# Tuning a nanobody against thioredoxin

The target is thioredoxin from Betaproteobacteria.

Target sequence: MAIGYKTMPPQPPDYGSGPAVLEFGVDWCSHCRGAQESIGQVLGGVAGLAHYRIEDGPGRPLGRAFKIKRWPTLVFLHDGREVERLVRPVGVEPIREALDKALHPPAADDKAAAAL

Starting nanobody, numbered sequentially like the target: DVQLVESGGGSVQAGGSLRLSCAASGRTLSEFRMAWFRQAPGKEREFVVAILVPLGWTSYADSVKGRFTISVDNAKDTVYLQMNSLKPEDTAVYYCAAVELGWADEGETDYWGLGTQVTVSS

Computed backbone of the complex, before any changes:
């Protein structure tokens, strides 16, 4: 069964307010398939979390904009601001730590936090 | 790199509207998260709105939600801020900012315009 990477995420009703996770990859990628259990265990534990699987490849505009180089890459956002990313995560712990940053974003610096 | 030039500021009576523009040159807007900030005299600079350009995702400060709308014209590399139902409290210098995507752990690079004055009289 395909993982379900799409070329474009659906339009969210609240325009990406709050926490979100962009997962870049492709259905045939073995690292993407190997990561799905850990991703699902952590991200599936948060009801209503905006989690989008985005197909990447040559010329894909979102992957180029986010400078994706390897799959899967998870980009963790809060209010559209990237707070963390994981490249080929292994196990649940790094995903859990990154998700916590999206749920409770760190102050990058006092002015940058206000700049959100 | 990228240079940002704001325009469209001015004086307006309370309840009125203004549209600010932020023209970007040197790079395309789809590389950035774009934002507007404002600073009133004697106050700290405050966040107004941002847009994650490649996705069109927006985030508004509570004080402007429902009154202000951000938009992007990618063909012109220009960001707009439509300000409706203006209040005297909106009086400030408004700054356009750009934050480069994909650099969260290597340090974000911020680009700023010089600002445009908005004055809302009672």
């Amino acid at each position: 069964m395909a993982i379900g990477y799409k070329t474009m995420p659906p339009q969210p009703p609240d325009y990406g307010s709050g926490p979100a996770v962009l997962e870049f990859g492709v259905d045939w990628c073995s690292h993407c398939r190997g990561a799905q259990e850990s991703i699902g265990q952590v991200l599936g534990g948060v009801a209503g979390l905006a989690h989008y699987r985005i197909e990447d490849g040559p010329g894909r505009p979102l992957g180029r904009a986010f400078k994706i180089k390897r799959w899967p890459t998870l980009v963790f956002l809060h209010d559209g601001r990237e707070v963390e990313r994981l490249v080929r995560p292994v196990g649940v712990e790094p995903i859990r730590e990154a998700l916590d940053k999206a749920l409770h974003p760190p102050a990058a610096d006092d002015k940058a936090a206000a700049a959100l | 790199d990228v240079q940002l030039v704001e325009s469209g500021g001015g004086s307006v009576q309370a309840g009125g509207s203004l549209r600010l523009s932020c023209a970007a040159s040197g790079r395309t807007l789809s590389e950035f998260r774009m934002a507007w900030f404002r600073q009133a005299p004697g106050k700290e600079r405050e966040f107004v709105v941002a847009i994650l350009v490649p996705l069109g995702w927006t985030s508004y400060a509570d004080s402007v939600k429902g009154r202000f709308t951000i938009s992007v014209d990618n063909a012109k590399d220009t960001v707009y801020l439509q300000m409706n139902s203006l209040k005297p409290e909106d009086t400030a210098v408004y700054y356009c900012a750009a934050v480069e995507l994909g650099w969260a752990d290597e340090g974000e690079t911020d680009y700023w315009g010089l600002g445009t004055q908005v004055t809302v009289s009672s």

All the structures and binding outcomes here come from computation, and none has been measured.

## CDR3 and CDR1 at the interface

We begin with G102Y. Gly102, in the nanobody's CDR3, only grazes the target's Phe66, Glu82 and Arg85. The swap is predicted to be severely damaging, and the complex can no longer be placed reliably. Glycine needs little space and permits unusual backbone angles, so tyrosine may crowd the site or distort the loop.

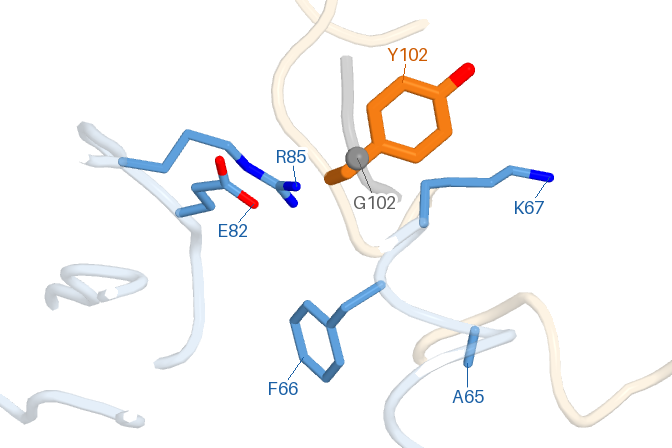
G102Y near target Phe66, Lys67, Glu82 and Arg85, with the old side chain gray, the new one orange and target residues blue. In every panel, a dashed line is a polar contact in that particular model; the description keeps to bonds found in a majority of the models.

Round 2 is R33W. In CDR1, Arg33 hydrogen-bonds to the backbone of target Asp79 and Gly80 and lies against Gly80 and Arg81. Predicted affinity decreases sharply. No dependable binding mode emerges, perhaps because a rigid ring cannot follow this target loop as the long, flexible arginine does.

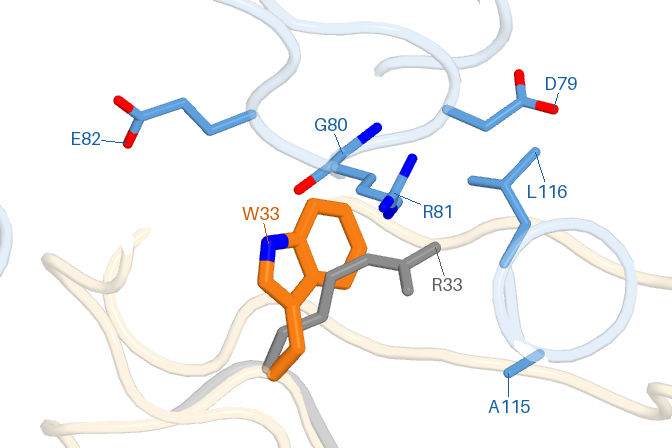
R33W overlaid on the earlier pose, beside target Asp79, Gly80 and Arg81.

Round 3 pairs L101A/G102S. The binder's Leu101 rests on the target's helical Ala65 and Phe66 and makes a backbone hydrogen bond to Lys67, while Gly102 sits at the edge of contact. Predicted binding is far weaker, and the arrangement is uncertain. Trimming leucine could cost hydrophobic contact and serine could constrain the loop, but we cannot separate the two.

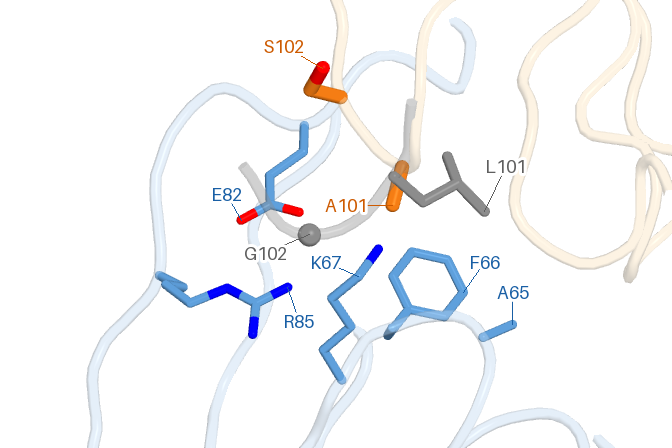
L101A/G102S overlaid on the earlier pose, near target Ala65, Phe66 and Lys67.

Next comes T58V/G102L. Alongside that same glycine, it replaces CDR2's Thr58, whose backbone hydrogen-bonds to that of target Tyr15. The pair is predicted to diminish binding greatly, leaving no trustworthy structure. Valine could in principle keep a backbone bond, so suspicion falls on the loss of glycine, though neither swap is tested alone.

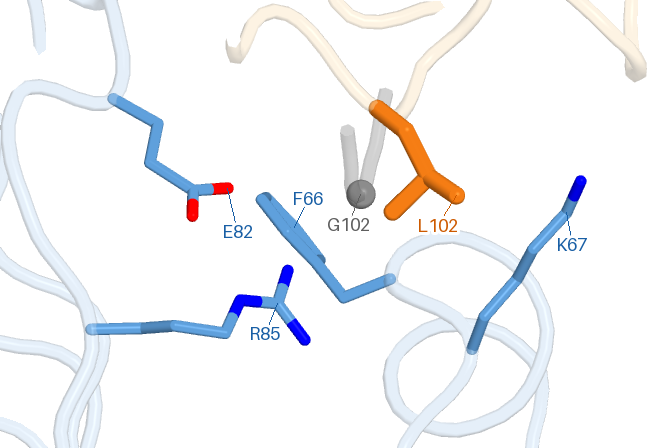
G102L with target Phe66, Lys67, Glu82 and Arg85.

## The hydrophobic surface under CDR2

Round 5 tries L55Y. The binder's Leu55 nestles among target Pro9, Leu22 and Leu62. Predicted affinity decreases steeply, and the nanobody finds no convincing position. This nonpolar patch probably suits leucine's size, with little room for a longer ring and its hydroxyl.

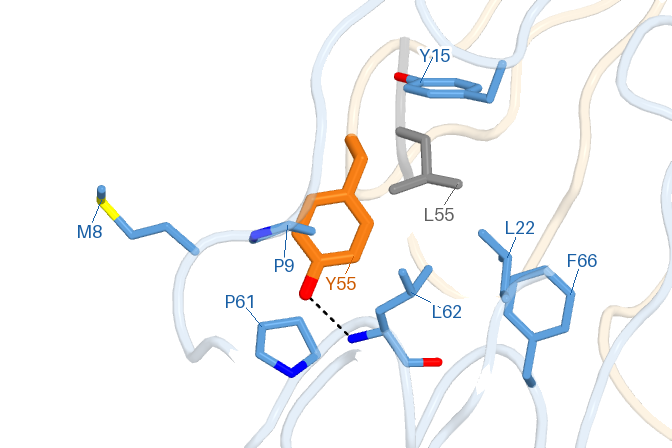
L55Y among target Pro9, Leu22, Leu62 and Phe66.

Round 6 combines R33Y/L52I. Arg33 holds the target loop around Gly80, and the binder's Leu52 leans on target Phe66 and Gly80. Together the swaps are predicted to be highly damaging, with the docking left unresolved. An aromatic at 33 echoes round 2, but isoleucine branches closer to the backbone than leucine and might also fit poorly.

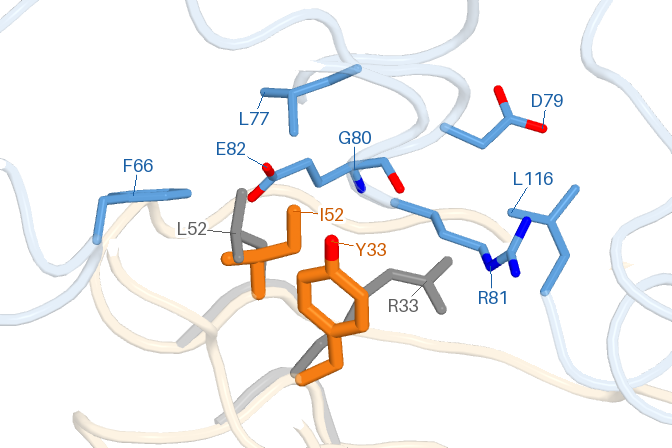
R33Y/L52I overlaid on the earlier pose, with target Phe66, Asp79, Gly80 and Arg81.

## Around the target's Arg81, Phe66 and Lys67

In round 7, V99Q changes a CDR3 valine that has no consistent contact with the target. The swap is predicted to be tolerated, with binding about level, and we keep the starting sequence as the working design.

Gln99 touches and hydrogen-bonds to target Arg81 as the nanobody repositions. The binder's Asp110 gains a salt bridge to that arginine, and its Arg45 meets target Leu116. However, binder Arg33 now sits close to Arg81's like charge, and binder Trp57 leaves target Leu77. The gains and losses may simply cancel.

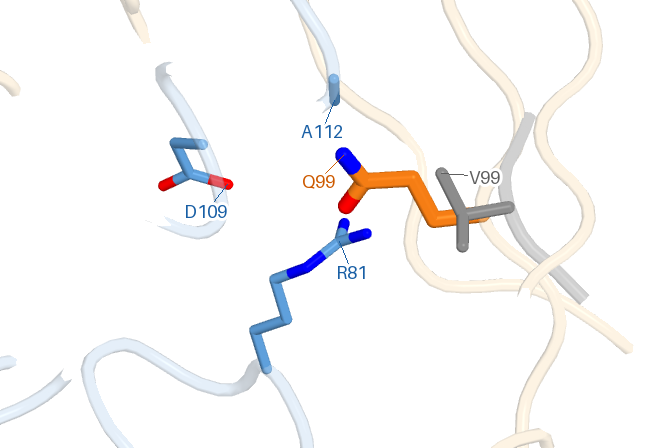
V99Q with target Arg81, Asp109 and Ala112.

Round 8, T58I/G102R, revisits the threonine bonded to target Tyr15 and the glycine beside target Glu82 and Arg85. Predicted binding is much weaker, and no reliable complex forms. Arginine might seem a good partner for Glu82, but it also brings bulk and positive charge near Arg85. With Thr58 changed too, the cause remains open.

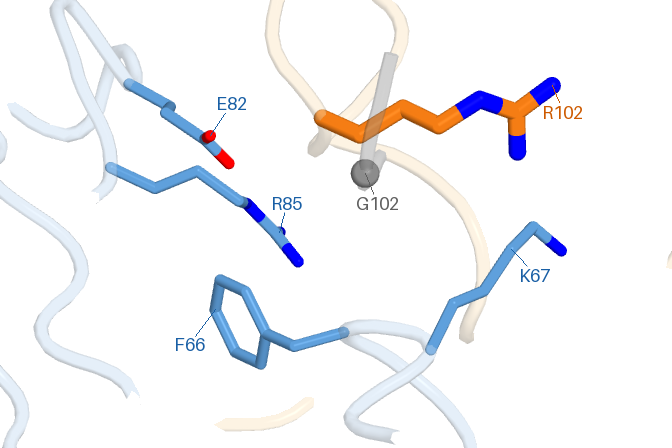
G102R near target Phe66, Lys67, Glu82 and Arg85.

Round 9 makes the single swap L52E, at the leucine touching target Phe66 and Gly80. It is predicted to diminish binding drastically. There is no credible structure to inspect, but burying a carboxylate against a phenyl ring would likely cost water contacts with little in return.

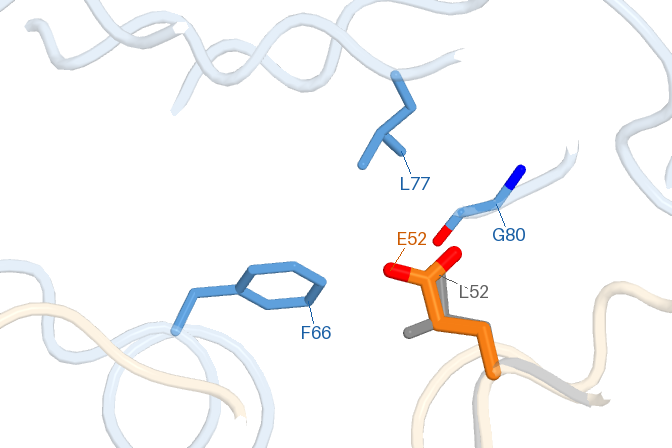
L52E overlaid on the earlier pose, with target Phe66, Leu77 and Gly80.

Round 10 brings E100W/A104F into CDR3. Glu100 forms a salt bridge with target Lys67, and Ala104 just brushes target Glu82. Predicted affinity decreases heavily, and the binding geometry becomes uncertain. Tryptophan cannot make that salt bridge, and phenylalanine puts a large nonpolar ring near charged residues; either or both could be responsible.

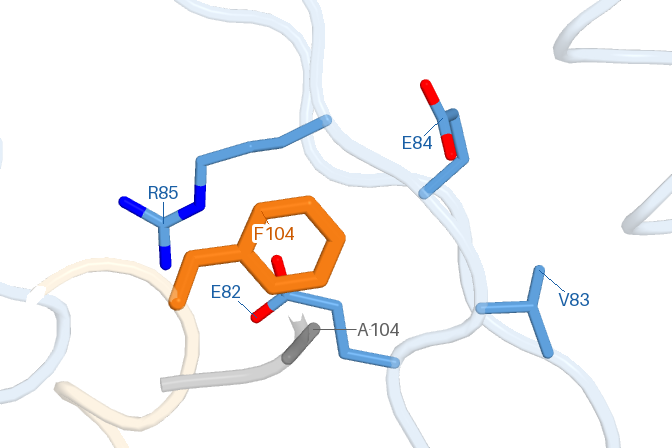
A104F beside target Glu82, Val83, Glu84 and Arg85.

## CDR3, Arg33 and the target's C-terminal tail

Round 11 is W103K, at a CDR3 tryptophan with no lasting hold on the target. This swap is predicted to be advantageous, and it enters the working design. Lys103 makes no persistent contact either. The nanobody settles differently, and its Thr58 loses the backbone bond to target Tyr15, so the contacts do not explain the gain. Possibly lysine suits an exposed position better.

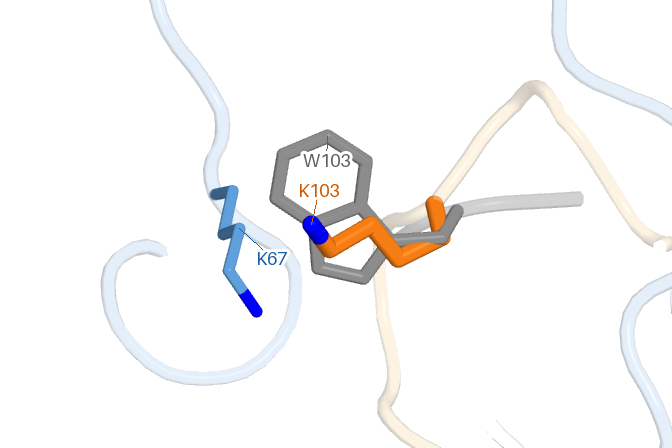
W103K with target Lys67.

Round 12 adds R33K. In the working design, Arg33 hydrogen-bonds to the backbone of target Asp79 and lies along Gly80 and Arg81. Predicted binding is far weaker, so arginine stays.

Lys33 instead touches target Tyr15 and Leu116 and bonds to the backbones of Gly80 and Leu116. As the nanobody moves, its Leu55, Trp57 and Trp112 part from target Leu22, Leu77 and Ala113, respectively. Positive charge alone is evidently insufficient. Given the aromatic swaps as well, arginine's reach and shape probably help seat the binder.

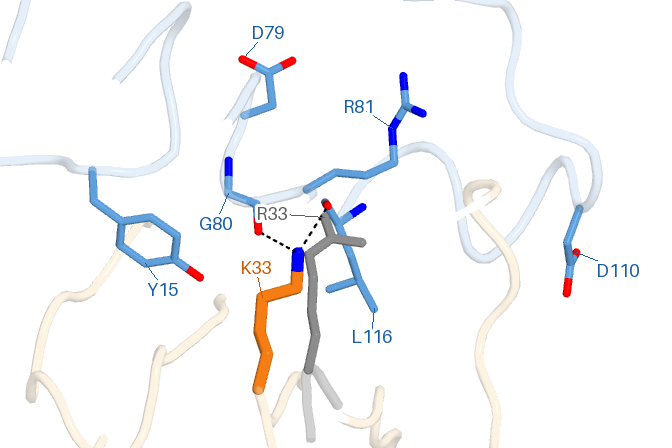
R33K with target Tyr15, Asp79, Gly80, Arg81 and Leu116.

In round 13, E106T replaces a CDR3 glutamate in faint contact with target Glu82. Predicted affinity increases, and we carry the swap forward.

Thr106 itself only skims target Arg81, but the binder shifts, and its Asp105 now lies against that arginine and forms a salt bridge. Framework Phe37 trades target Ala113 for Asp110, while binder Arg33 and Trp112 lose touch with target Gly80 and Ala113. Removing a negative charge near Glu82 may ease repulsion and let the loop settle.

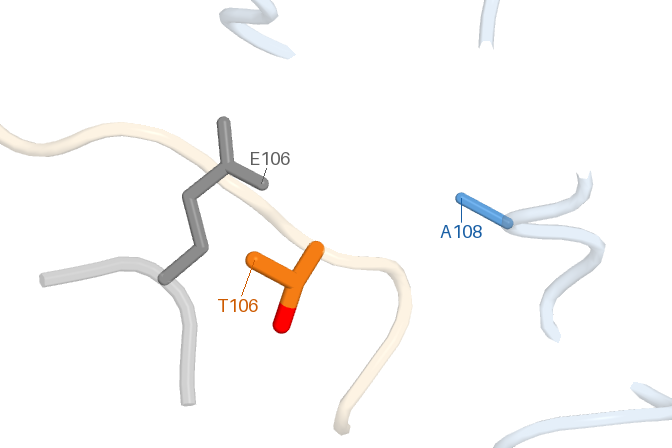
E106T near target Ala108, with the previous binder overlaid on the new pose.

Round 14 continues along CDR3 with E108R/T109P. Glu108 lightly touches target Ala113, and Thr109 has no regular partner. The pair is predicted to boost binding and joins the working design.

Arg108 lies against target Asp109 and makes a salt bridge with it. The binder's Thr106 and Asp105 gain backbone hydrogen bonds to target Asp109 and Arg81. Binder Arg33 loses its bond to target Asp79 but also escapes Arg81's nearby charge, and binder Leu55 leaves target Leu22. The charge reversal plausibly suits this acidic stretch, while Pro109, still out of contact, may stiffen the loop. Neither can be credited alone.

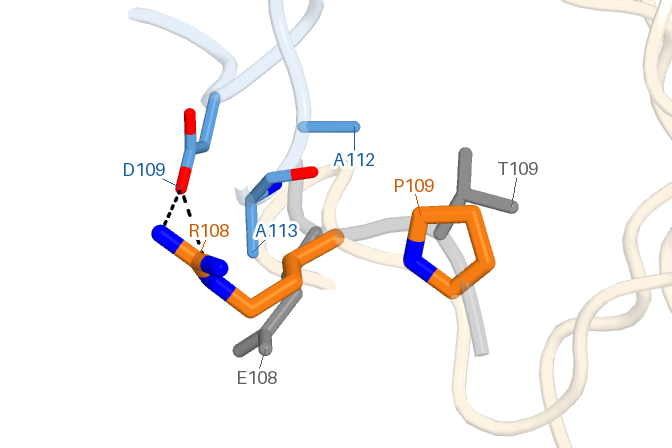
E108R/T109P with target Asp109, Ala112 and Ala113.

## Beside the target's Phe66

Round 15 tries G102W. The binder's glycine now lies at the fringe of target Ala65, Phe66, Lys67, Glu82 and Arg85. The swap is predicted to be very damaging, and we leave it behind.

Trp102 presses against target Lys67, which loses its salt bridge to binder Glu100 and its hydrogen bond to the Leu101 backbone. Binder Leu55 also loses target Phe66, although Arg33 regains its bonds to the target's Asp79 and Gly80. The ring appears to displace useful contacts, consistent with the poor predictions for every variant lacking Gly102.

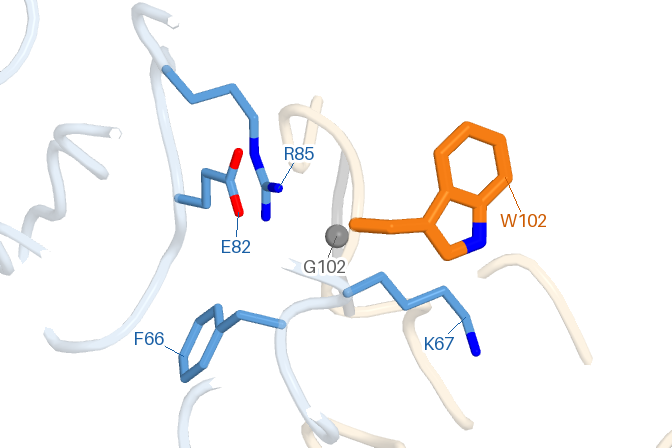
G102W with target Phe66, Lys67, Glu82 and Arg85.

Round 16 is L52S, at the CDR2 leucine that still rests on target Phe66 and Gly80. Predicted binding is weaker, and the working design keeps leucine.

Ser52 no longer reaches Phe66 and scarcely meets Gly80. Binder Arg33 again recovers its bonds to that target loop, while losing contact with Arg81. As with glutamate here, the likely cost is giving up a well-fitted hydrophobic side chain.

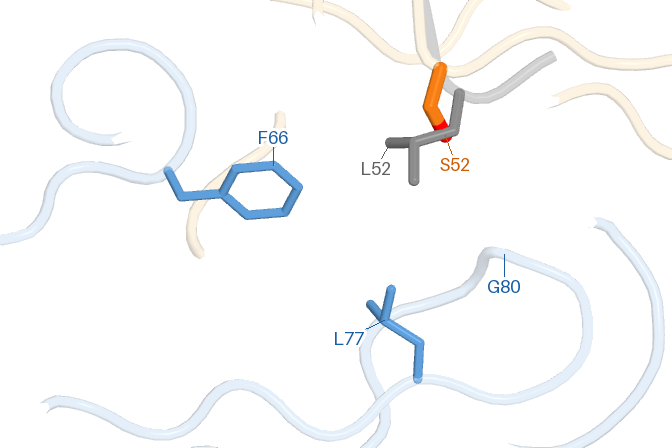
L52S with target Phe66, Leu77 and Gly80.

## What this target wants from a binder

The best design overall comes from round 14 and carries W103K/E106T/E108R/T109P. Its predicted binding is far stronger than the starting nanobody's, and its interface is modelled with confidence.

Final sequence: DVQLVESGGGSVQAGGSLRLSCAASGRTLSEFRMAWFRQAPGKEREFVVAILVPLGWTSYADSVKGRFTISVDNAKDTVYLQMNSLKPEDTAVYYCAAVELGKADTGRPDYWGLGTQVTVSS

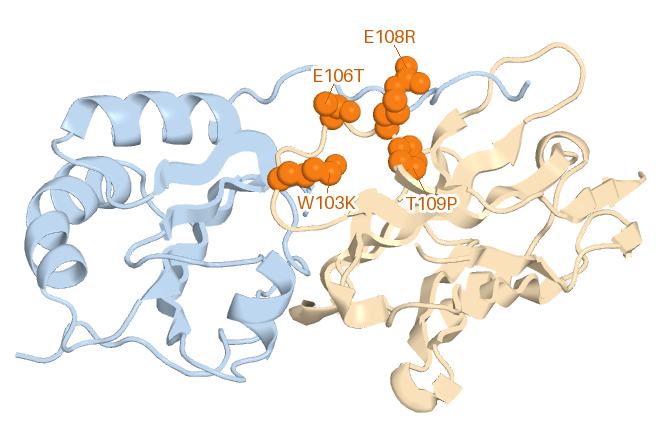
The final complex, with the target pale blue, the binder pale orange and side chains that differ from the start as orange spheres.

The predictions favor a closely fitted hydrophobic CDR2. The binder's Leu52 covers target Phe66 and Gly80, and its Leu55 meets Pro9, Leu62 and Phe66. Binder Trp57, never swapped, spans target Pro12, Tyr15, Gly16, Ala20, Tyr52 and Leu77, while Thr58 again bonds to the Tyr15 backbone. Avoid polar or charged residues at 52 and tyrosine at 55.

They also favor arginine at binder position 33, against target Arg81, over lysine or an aromatic, and glycine at 102. Next to that glycine, the acidic Glu100 and the backbone of Leu101 hold target Lys67, though neither was changed alone.

The predicted gains come further along CDR3: lysine at 103, a small neutral residue at 106, and arginine with proline at 108 and 109. Here the binder's Asp105 engages target Arg81 and Glu82, and its Arg108 pairs with Asp109 in the target's tail, which may be mobile and so deserves some caution. Overall, the predictions favor preserving the snug core, avoiding added bulk there, and tuning charge around its edge.